Side-chain variants of a minibinder against a HEAT repeat protein

The starting design is a 78-residue minibinder that rests three helices against a HEAT repeat protein from Pseudomonadota. All structures and outcomes described here are computed, and none comes from measurement.

Target sequence: MIARGVPDELLYVPIVISMDPPDFQWSQAICISLASHPHVNVRGNAILGFGHLARTCRRIDAAAVVPLIAAALQDESAYVRGHADDAAGDLLHYLDVRVPGHES

Starting binder sequence: MSEKEKFLVKEIAKLLMQLLKESKKNGGKGAEKIVRKGLENIRKVLKEEDPNITEEQMKKIIIEAFYEVIAELLAKNQ

Predicted structure:
Amino acid sequence: MIARGVPDELLYVPIVISMDPPDFQWSQAICISLASHPHVNVRGNAILGFGHLARTCRRIDAAAVVPLIAAALQDESAYVRGHADDAAGDLLHYLDVRVPGHES
Amino acid sequence: MSEKEKFLVKEIAKLLMQLLKESKKNGGKGAEKIVRKGLENIRKVLKEEDPNITEEQMKKIIIEAFYEVIAELLAKNQ
């Protein structure tokens, strides 16, 4: 059987868990695991989730997350690049963490 | 995980599924308000069902409920 694409509800999991995280470490880990997903909306939303966590939790594992956002700024998808720009802006604004390739 | 916790996981998974569907339906517009209101309601339901529930127990139940939702969504593509 040919698997369908990602169910639409799954696209919103990284958004929900980053806007009101049940646990920072868990939410960050889920977003990290999804940040390289082949589906543009999944990985783009996961990248946006890092910006949400910067706002909602005032923390991030910069060593793990900054390289992921930096790669997303060079993503083939305009959707992912736009979310990476937003996330990088949030890291700068809330945490004073700069992502290489982000214009501030 | 206690039988009460297992029951709550299944009930919260139903609420999480509804929240995800509502978030999808609105296409991201006002999504933050929908998400915050939905998770506020979920925490309220947990406290109503178990007035002595701890923060750690609520986190555990919500996380397990997310895993059940994800599993359900993946199964429905088969």
């Amino acid at each position: 059987m040919i698997a369908r694409g990602v169910p639409d509800e799954l696209l919103y999991v990284p958004i929900v868990i980053s806007m009101d995280p049940p646990d920072f470490q868990w939410s960050q880990a889920i977003c990290i695991s999804l940040a390289s997903h082949p589906h543009v909306n999944v990985r783009g939303n996961a990248i946006l989730g890092f910006g949400h966590l910067a706002r909602t939790c005032r923390r991030i594992d910069a060593a793990a997350v900054v390289p992921l956002i930096a790669a997303a700024l060079q993503d083939e998808s305009a959707y992912v690049r736009g979310h990476a720009d937003d996330a990088a802006g949030d890291l700068l604004h809330y945490l004073d963490v700069r992502v290489p390739g982000h214009e501030s | 995980m206690s039988e009460k916790e297992k029951f709550l996981v299944k009930e919260i998974a139903k609420l999480l599924m509804q929240l995800l569907k509502e978030s999808k339906k609105n296409g991201g517009k006002g999504a933050e308000k929908i998400v915050r209101k939905g998770l506020e309601n979920i925490r309220k339901v947990l406290k109503e069902e178990d007035p002595n529930i701890t923060e750690e127990q609520m986190k555990k139940i919500i996380i397990e409920a997310f895993y059940e939702v994800i599993a359900e969504l993946l199964a429905k593509n088969q």

The binder's first helix lies along target Asp8, Glu9, Tyr12 and Val13. Its second meets target Val16, Met19, Asp20 and Arg55, and its third runs from target Pro22 and Trp26 across Ile17 to Pro7 and Leu10. Each trial makes one mutation in the parent, the best design so far.

The first trial puts methionine in place of Phe66 in the binder's third helix, and predicted binding is weaker. Methionine keeps the phenylalanine's contacts with target Val16, Ile17 and Trp26 and adds Val13. A thin, flexible chain probably fills this hydrophobic patch less well than an aromatic ring.

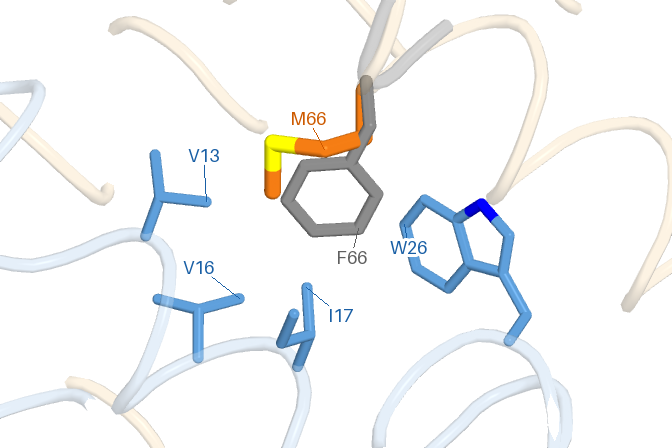
Binder Phe66 (gray) and its methionine replacement (orange), with target Val13, Val16, Ile17 and Trp26 (blue). Throughout, dashed lines are the polar contacts of just the one model drawn; the discussion ignores those that don't recur across predictions.

With leucine in place of Val35 in the second helix, the design ranks worse. Valine sits against target Val16 and Met19, whereas leucine trades Met19 for Tyr12. Binder Leu20, Lys24 and Glu32 also lose contacts, suggesting that the longer side chain disturbs the fit around it.

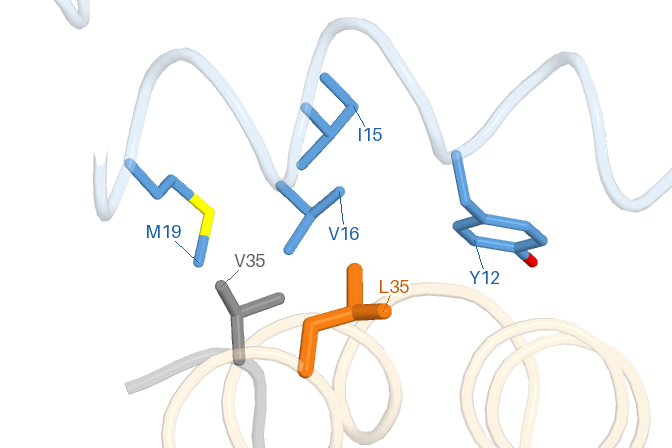
Leucine in place of binder Val35, with target Tyr12, Ile15, Val16 and Met19.

Proline in place of Arg43, also in the second helix, scores far below the parent. The arginine's salt bridge to target Asp20 disappears, and proline makes no lasting contact. Lacking a backbone amide hydrogen, proline may also disrupt the helix, and this trial cannot separate the two effects.

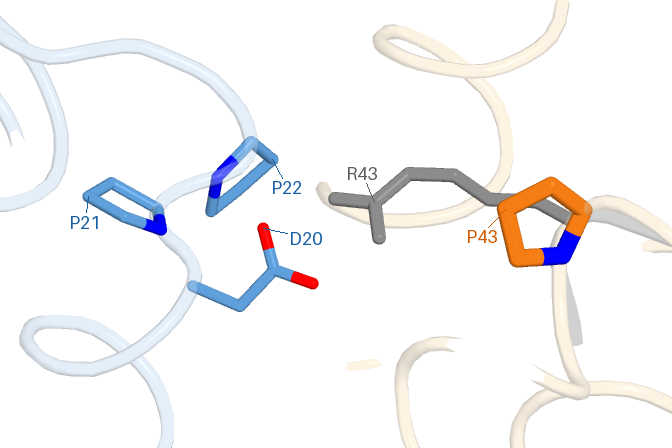
Proline in place of binder Arg43, with target Asp20, Pro21 and Pro22.

Alanine in place of Ser23 in the first helix leaves predicted binding about the same. Serine lies against target Tyr12, while alanine only grazes Tyr12 and Val16. The serine hydroxyl appears to contribute little, and the parent is unchanged.

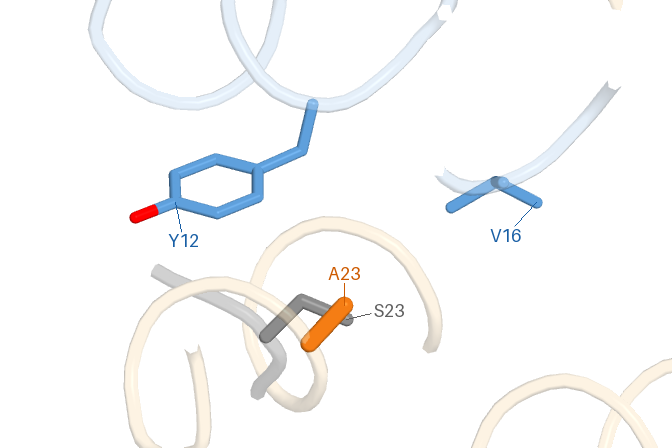
Alanine in place of binder Ser23, with target Tyr12 and Val16.

With tryptophan in place of Ile63 in the third helix, the modelled interface deteriorates sharply. Tryptophan retains the isoleucine's partners, target Pro22 and Trp26, and adds Asp23, but the binder shifts on the target. Despite new contacts elsewhere, binder Tyr67 loses its hydrogen bond to Trp26, Ile62 leaves Pro22, and Glu32 parts from target Arg55. The ring seems too bulky for this site.

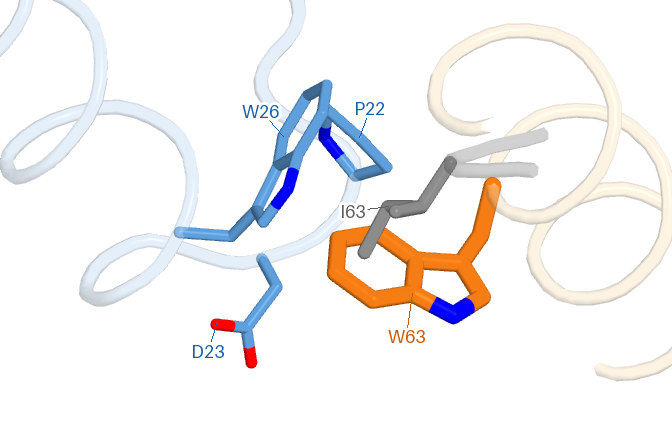
Tryptophan in place of binder Ile63, with target Pro22, Asp23 and Trp26.

Serine in place of Leu73, late in the third helix, ranks about level with the parent and is not kept. Leucine touches target Pro7, Glu9 and Leu10, whereas serine keeps Pro7 and hydrogen-bonds to Glu9. That bond, with new contacts from binder Lys24 and Val69, may offset the lost hydrophobic packing.

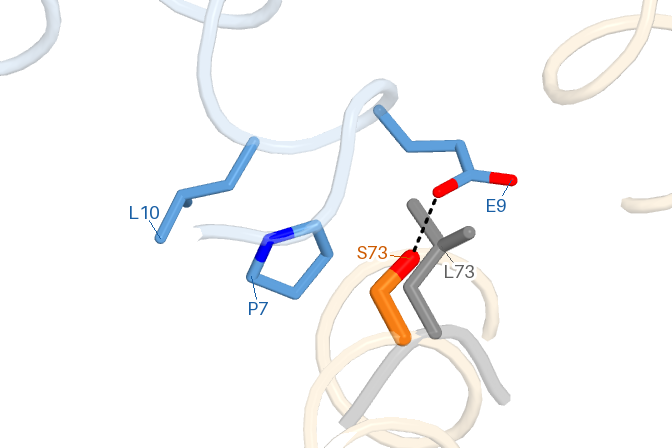
Serine in place of binder Leu73, with target Pro7, Glu9 and Leu10.

Tyrosine in place of Val35 makes a poorer predicted binder. The ring meets target Tyr12, Ile15 and Val16 but, like leucine, gives up Met19. Both results suggest that compact valine suits this space better than a larger residue does.

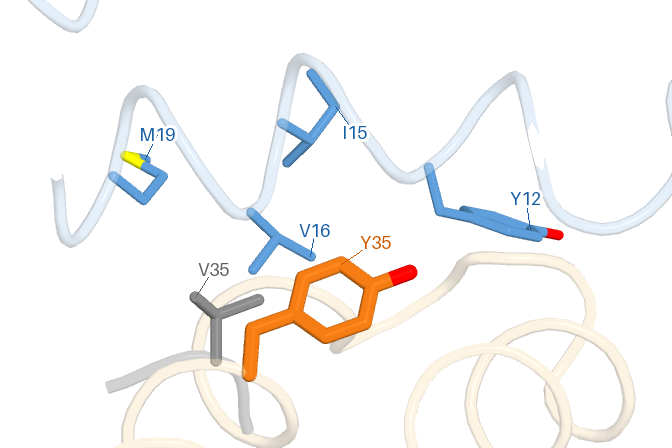
Tyrosine in place of binder Val35, with target Tyr12, Ile15, Val16 and Met19.

Aspartate in place of Asn77, in the binder's C-terminal loop, scores much like the parent and is not kept. A hydrogen bond to the backbone of target Gly5 and a contact with Pro7 give way to a contact with Val6. These peripheral interactions seem to matter little.

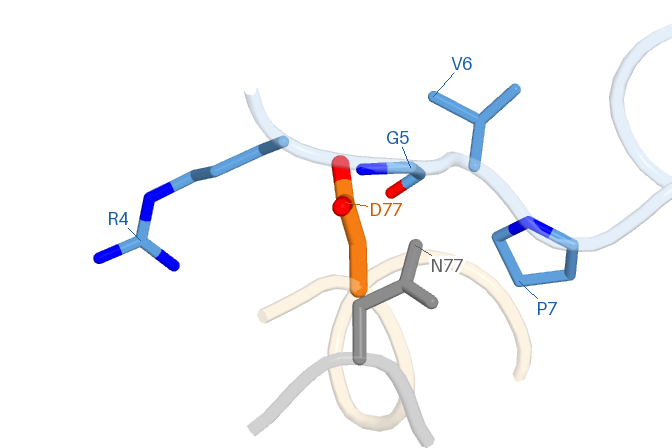
Aspartate in place of binder Asn77, with the old binder overlaid on the new pose beside target Arg4, Gly5, Val6 and Pro7.

With tryptophan in place of Phe66, predicted binding is stronger, and this design becomes the parent. The indole keeps target Val16, Ile17 and Trp26 and extends to Val13. Methionine reaches the same residues yet ranks worse, so the gain probably comes from covering them with a broad, rigid aromatic surface.

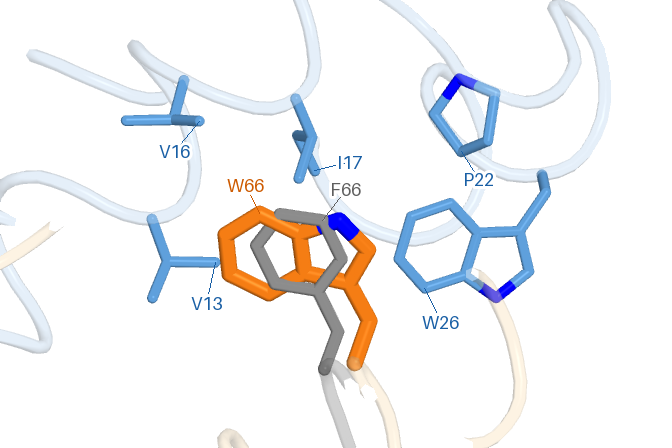
Tryptophan in place of binder Phe66, with target Val13, Val16, Ile17, Pro22 and Trp26.

Phenylalanine in place of Leu20 in the first helix ranks far worse. In this parent, leucine fits among target Glu9, Tyr12, Val13 and Val16, but phenylalanine loses both valines. Contacts rearrange elsewhere too, with binder Lys21 leaving Glu9 and binder Lys76 forming a salt bridge to it. The flat ring apparently cannot settle where the branched chain does.

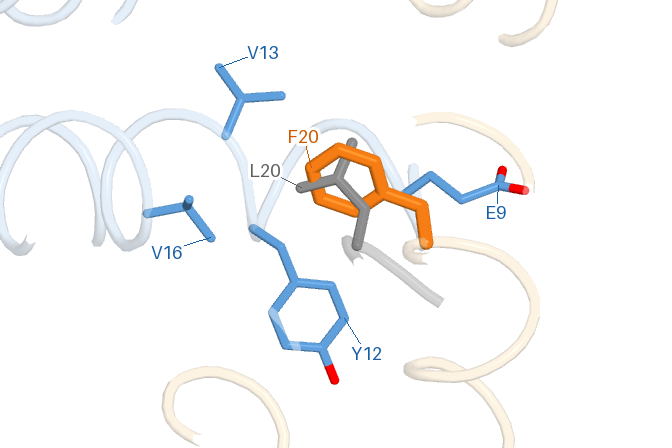
Phenylalanine in place of binder Leu20, with target Glu9, Tyr12, Val13 and Val16.

Methionine in place of Leu39 in the second helix scores above the parent and is carried forward alongside Trp66. Both leucine and methionine rest against target Asp20, so the contacts do not explain the gain.

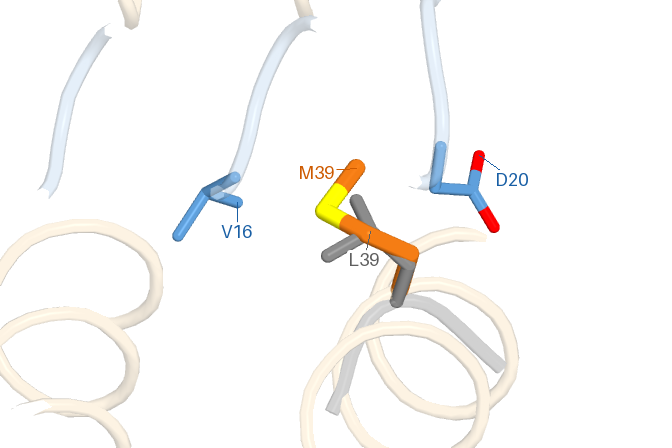
Methionine in place of binder Leu39, with target Val16 and Asp20.

With leucine in place of Ser23, the modelled interface improves, and the mutation joins the parent. Target Tyr12 remains the partner, but leucine offers its ring more nonpolar surface than serine or alanine, a plausible reason for the gain. Nearby, the backbone of binder Gly28 now hydrogen-bonds to Tyr12, binder Leu19 reaches target Val16, and binder Lys24 forms a salt bridge to target Glu9, which binder Met17 no longer touches.

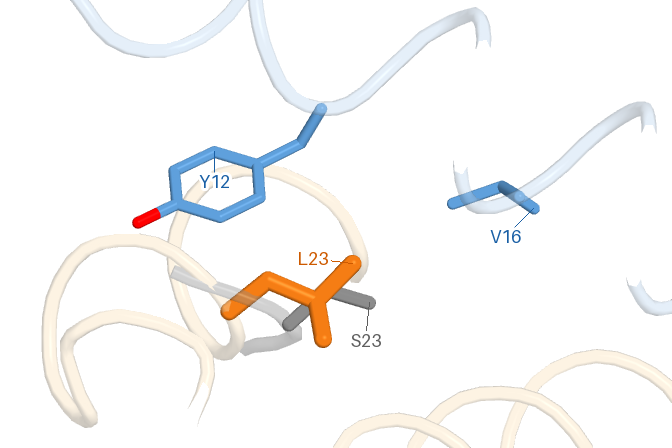
Leucine in place of binder Ser23, with target Tyr12 and Val16.

Asparagine in place of Glu32 in the second helix makes little difference to predicted binding, so glutamate stays. The salt bridge to target Arg55 is lost, and contact with target Met19 becomes faint. The charge pair may be worth little because water competes for both partners.

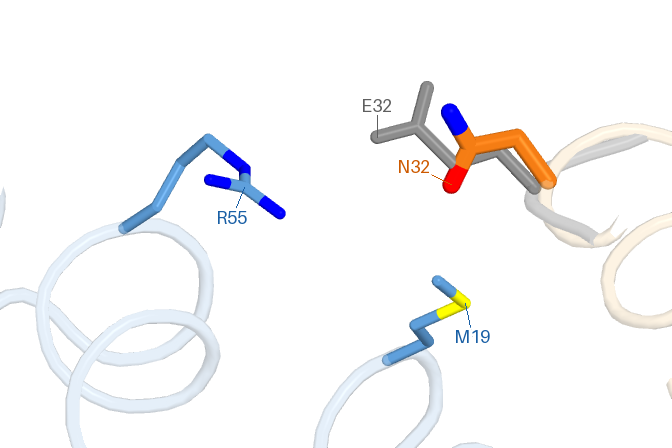
Asparagine in place of binder Glu32, with target Met19 and Arg55.

With lysine in place of Arg43, the design ranks about the same, and arginine is retained. Lysine preserves the salt bridge to target Asp20, while binder Met39 gains contact with target Val16. Unlike proline, lysine is both positively charged and well suited to a helix, which probably explains why it is tolerated.

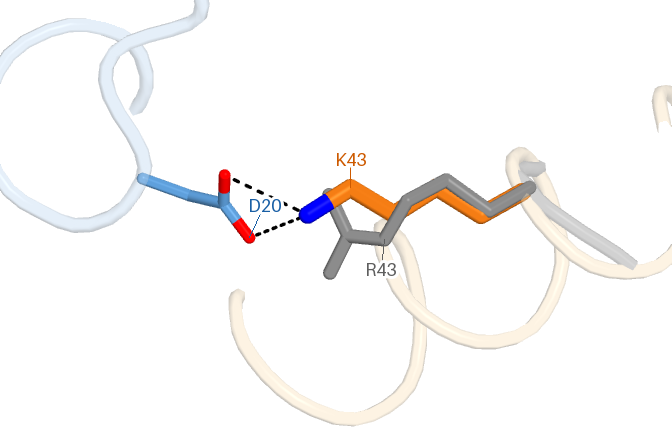
Lysine in place of binder Arg43, with target Asp20.

Asparagine in place of Lys24 in the first helix scores on a par with the parent and is not kept. It still touches target Asp8 and Tyr12 but lacks the lysine's salt bridges to Asp8 and Glu9. These appear dispensable, which also suggests that the Glu9 bridge is not the main benefit of binder Leu23.

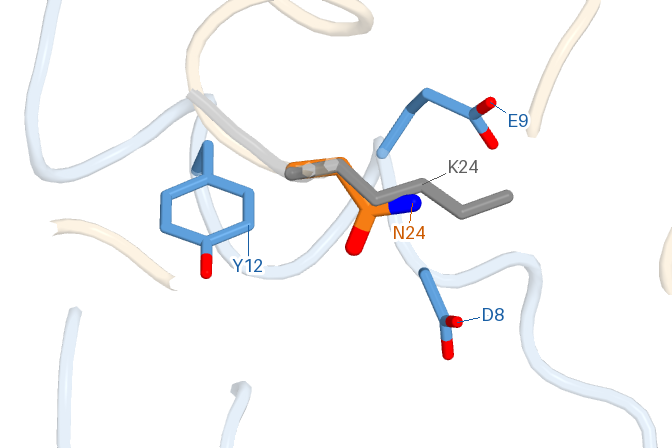
Asparagine in place of binder Lys24, with target Asp8, Glu9 and Tyr12.

Serine in place of Leu20 gives weaker predicted binding. It keeps target Glu9 but loses Tyr12 and Val13, and both the binder's Gly28 hydrogen bond and its Lys24 bridge to Glu9 disappear. Since small, polar serine and large, aromatic phenylalanine both lose Val13 and rank worse, the site seems to call for leucine's shape as well as its hydrophobicity.

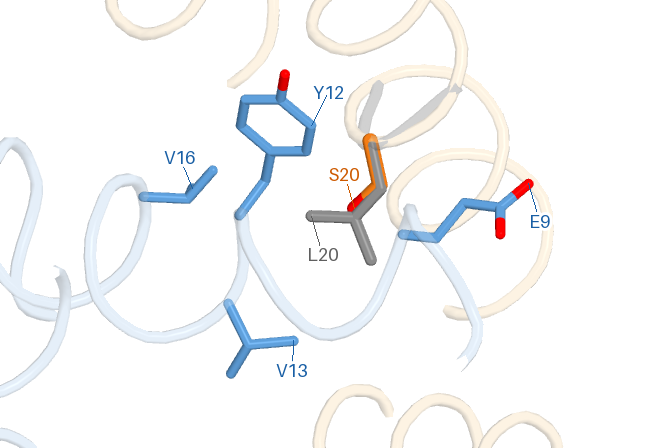
Serine in place of binder Leu20, with target Glu9, Tyr12, Val13 and Val16.

The best design overall carries leucine in place of Ser23, methionine in place of Leu39 and tryptophan in place of Phe66. It ranks far better than the starting design, and its interface is predicted with confidence.

Final binder sequence: MSEKEKFLVKEIAKLLMQLLKELKKNGGKGAEKIVRKGMENIRKVLKEEDPNITEEQMKKIIIEAWYEVIAELLAKNQ

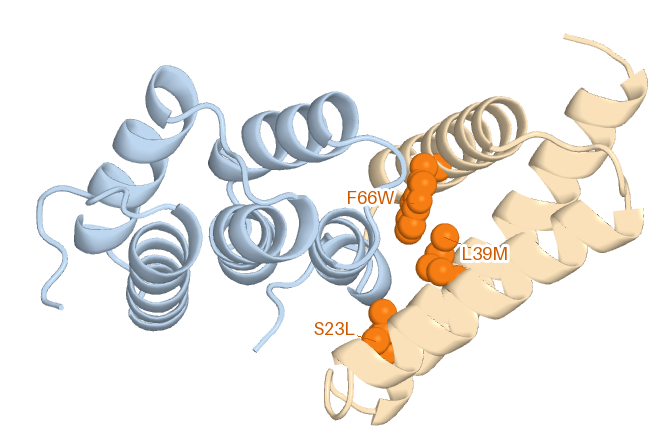
The final complex, with the target in pale blue, the binder in pale orange and the side chains that differ from the start as orange spheres.

The predictions favor a binder that covers target Tyr12, Val13, Val16, Ile17 and Trp26 with hydrophobic side chains sized to each site. On the binder, that means a broad aromatic at 66, leucine at 20 and 23, and beta-branched residues such as valine at 35 and isoleucine at 63. Beside target Asp20, they favor methionine over leucine at 39 and accept either arginine or lysine at 43.

Binder positions 24, 32, 73 and 77 each tolerate the polar replacement tried, and the salt bridges from 24 or from 32 can be given up at little predicted cost. The changes to avoid are extra bulk at 20, 35 or 63, a small polar residue at 20, a flexible chain instead of the ring at 66, and proline within the helix at 43.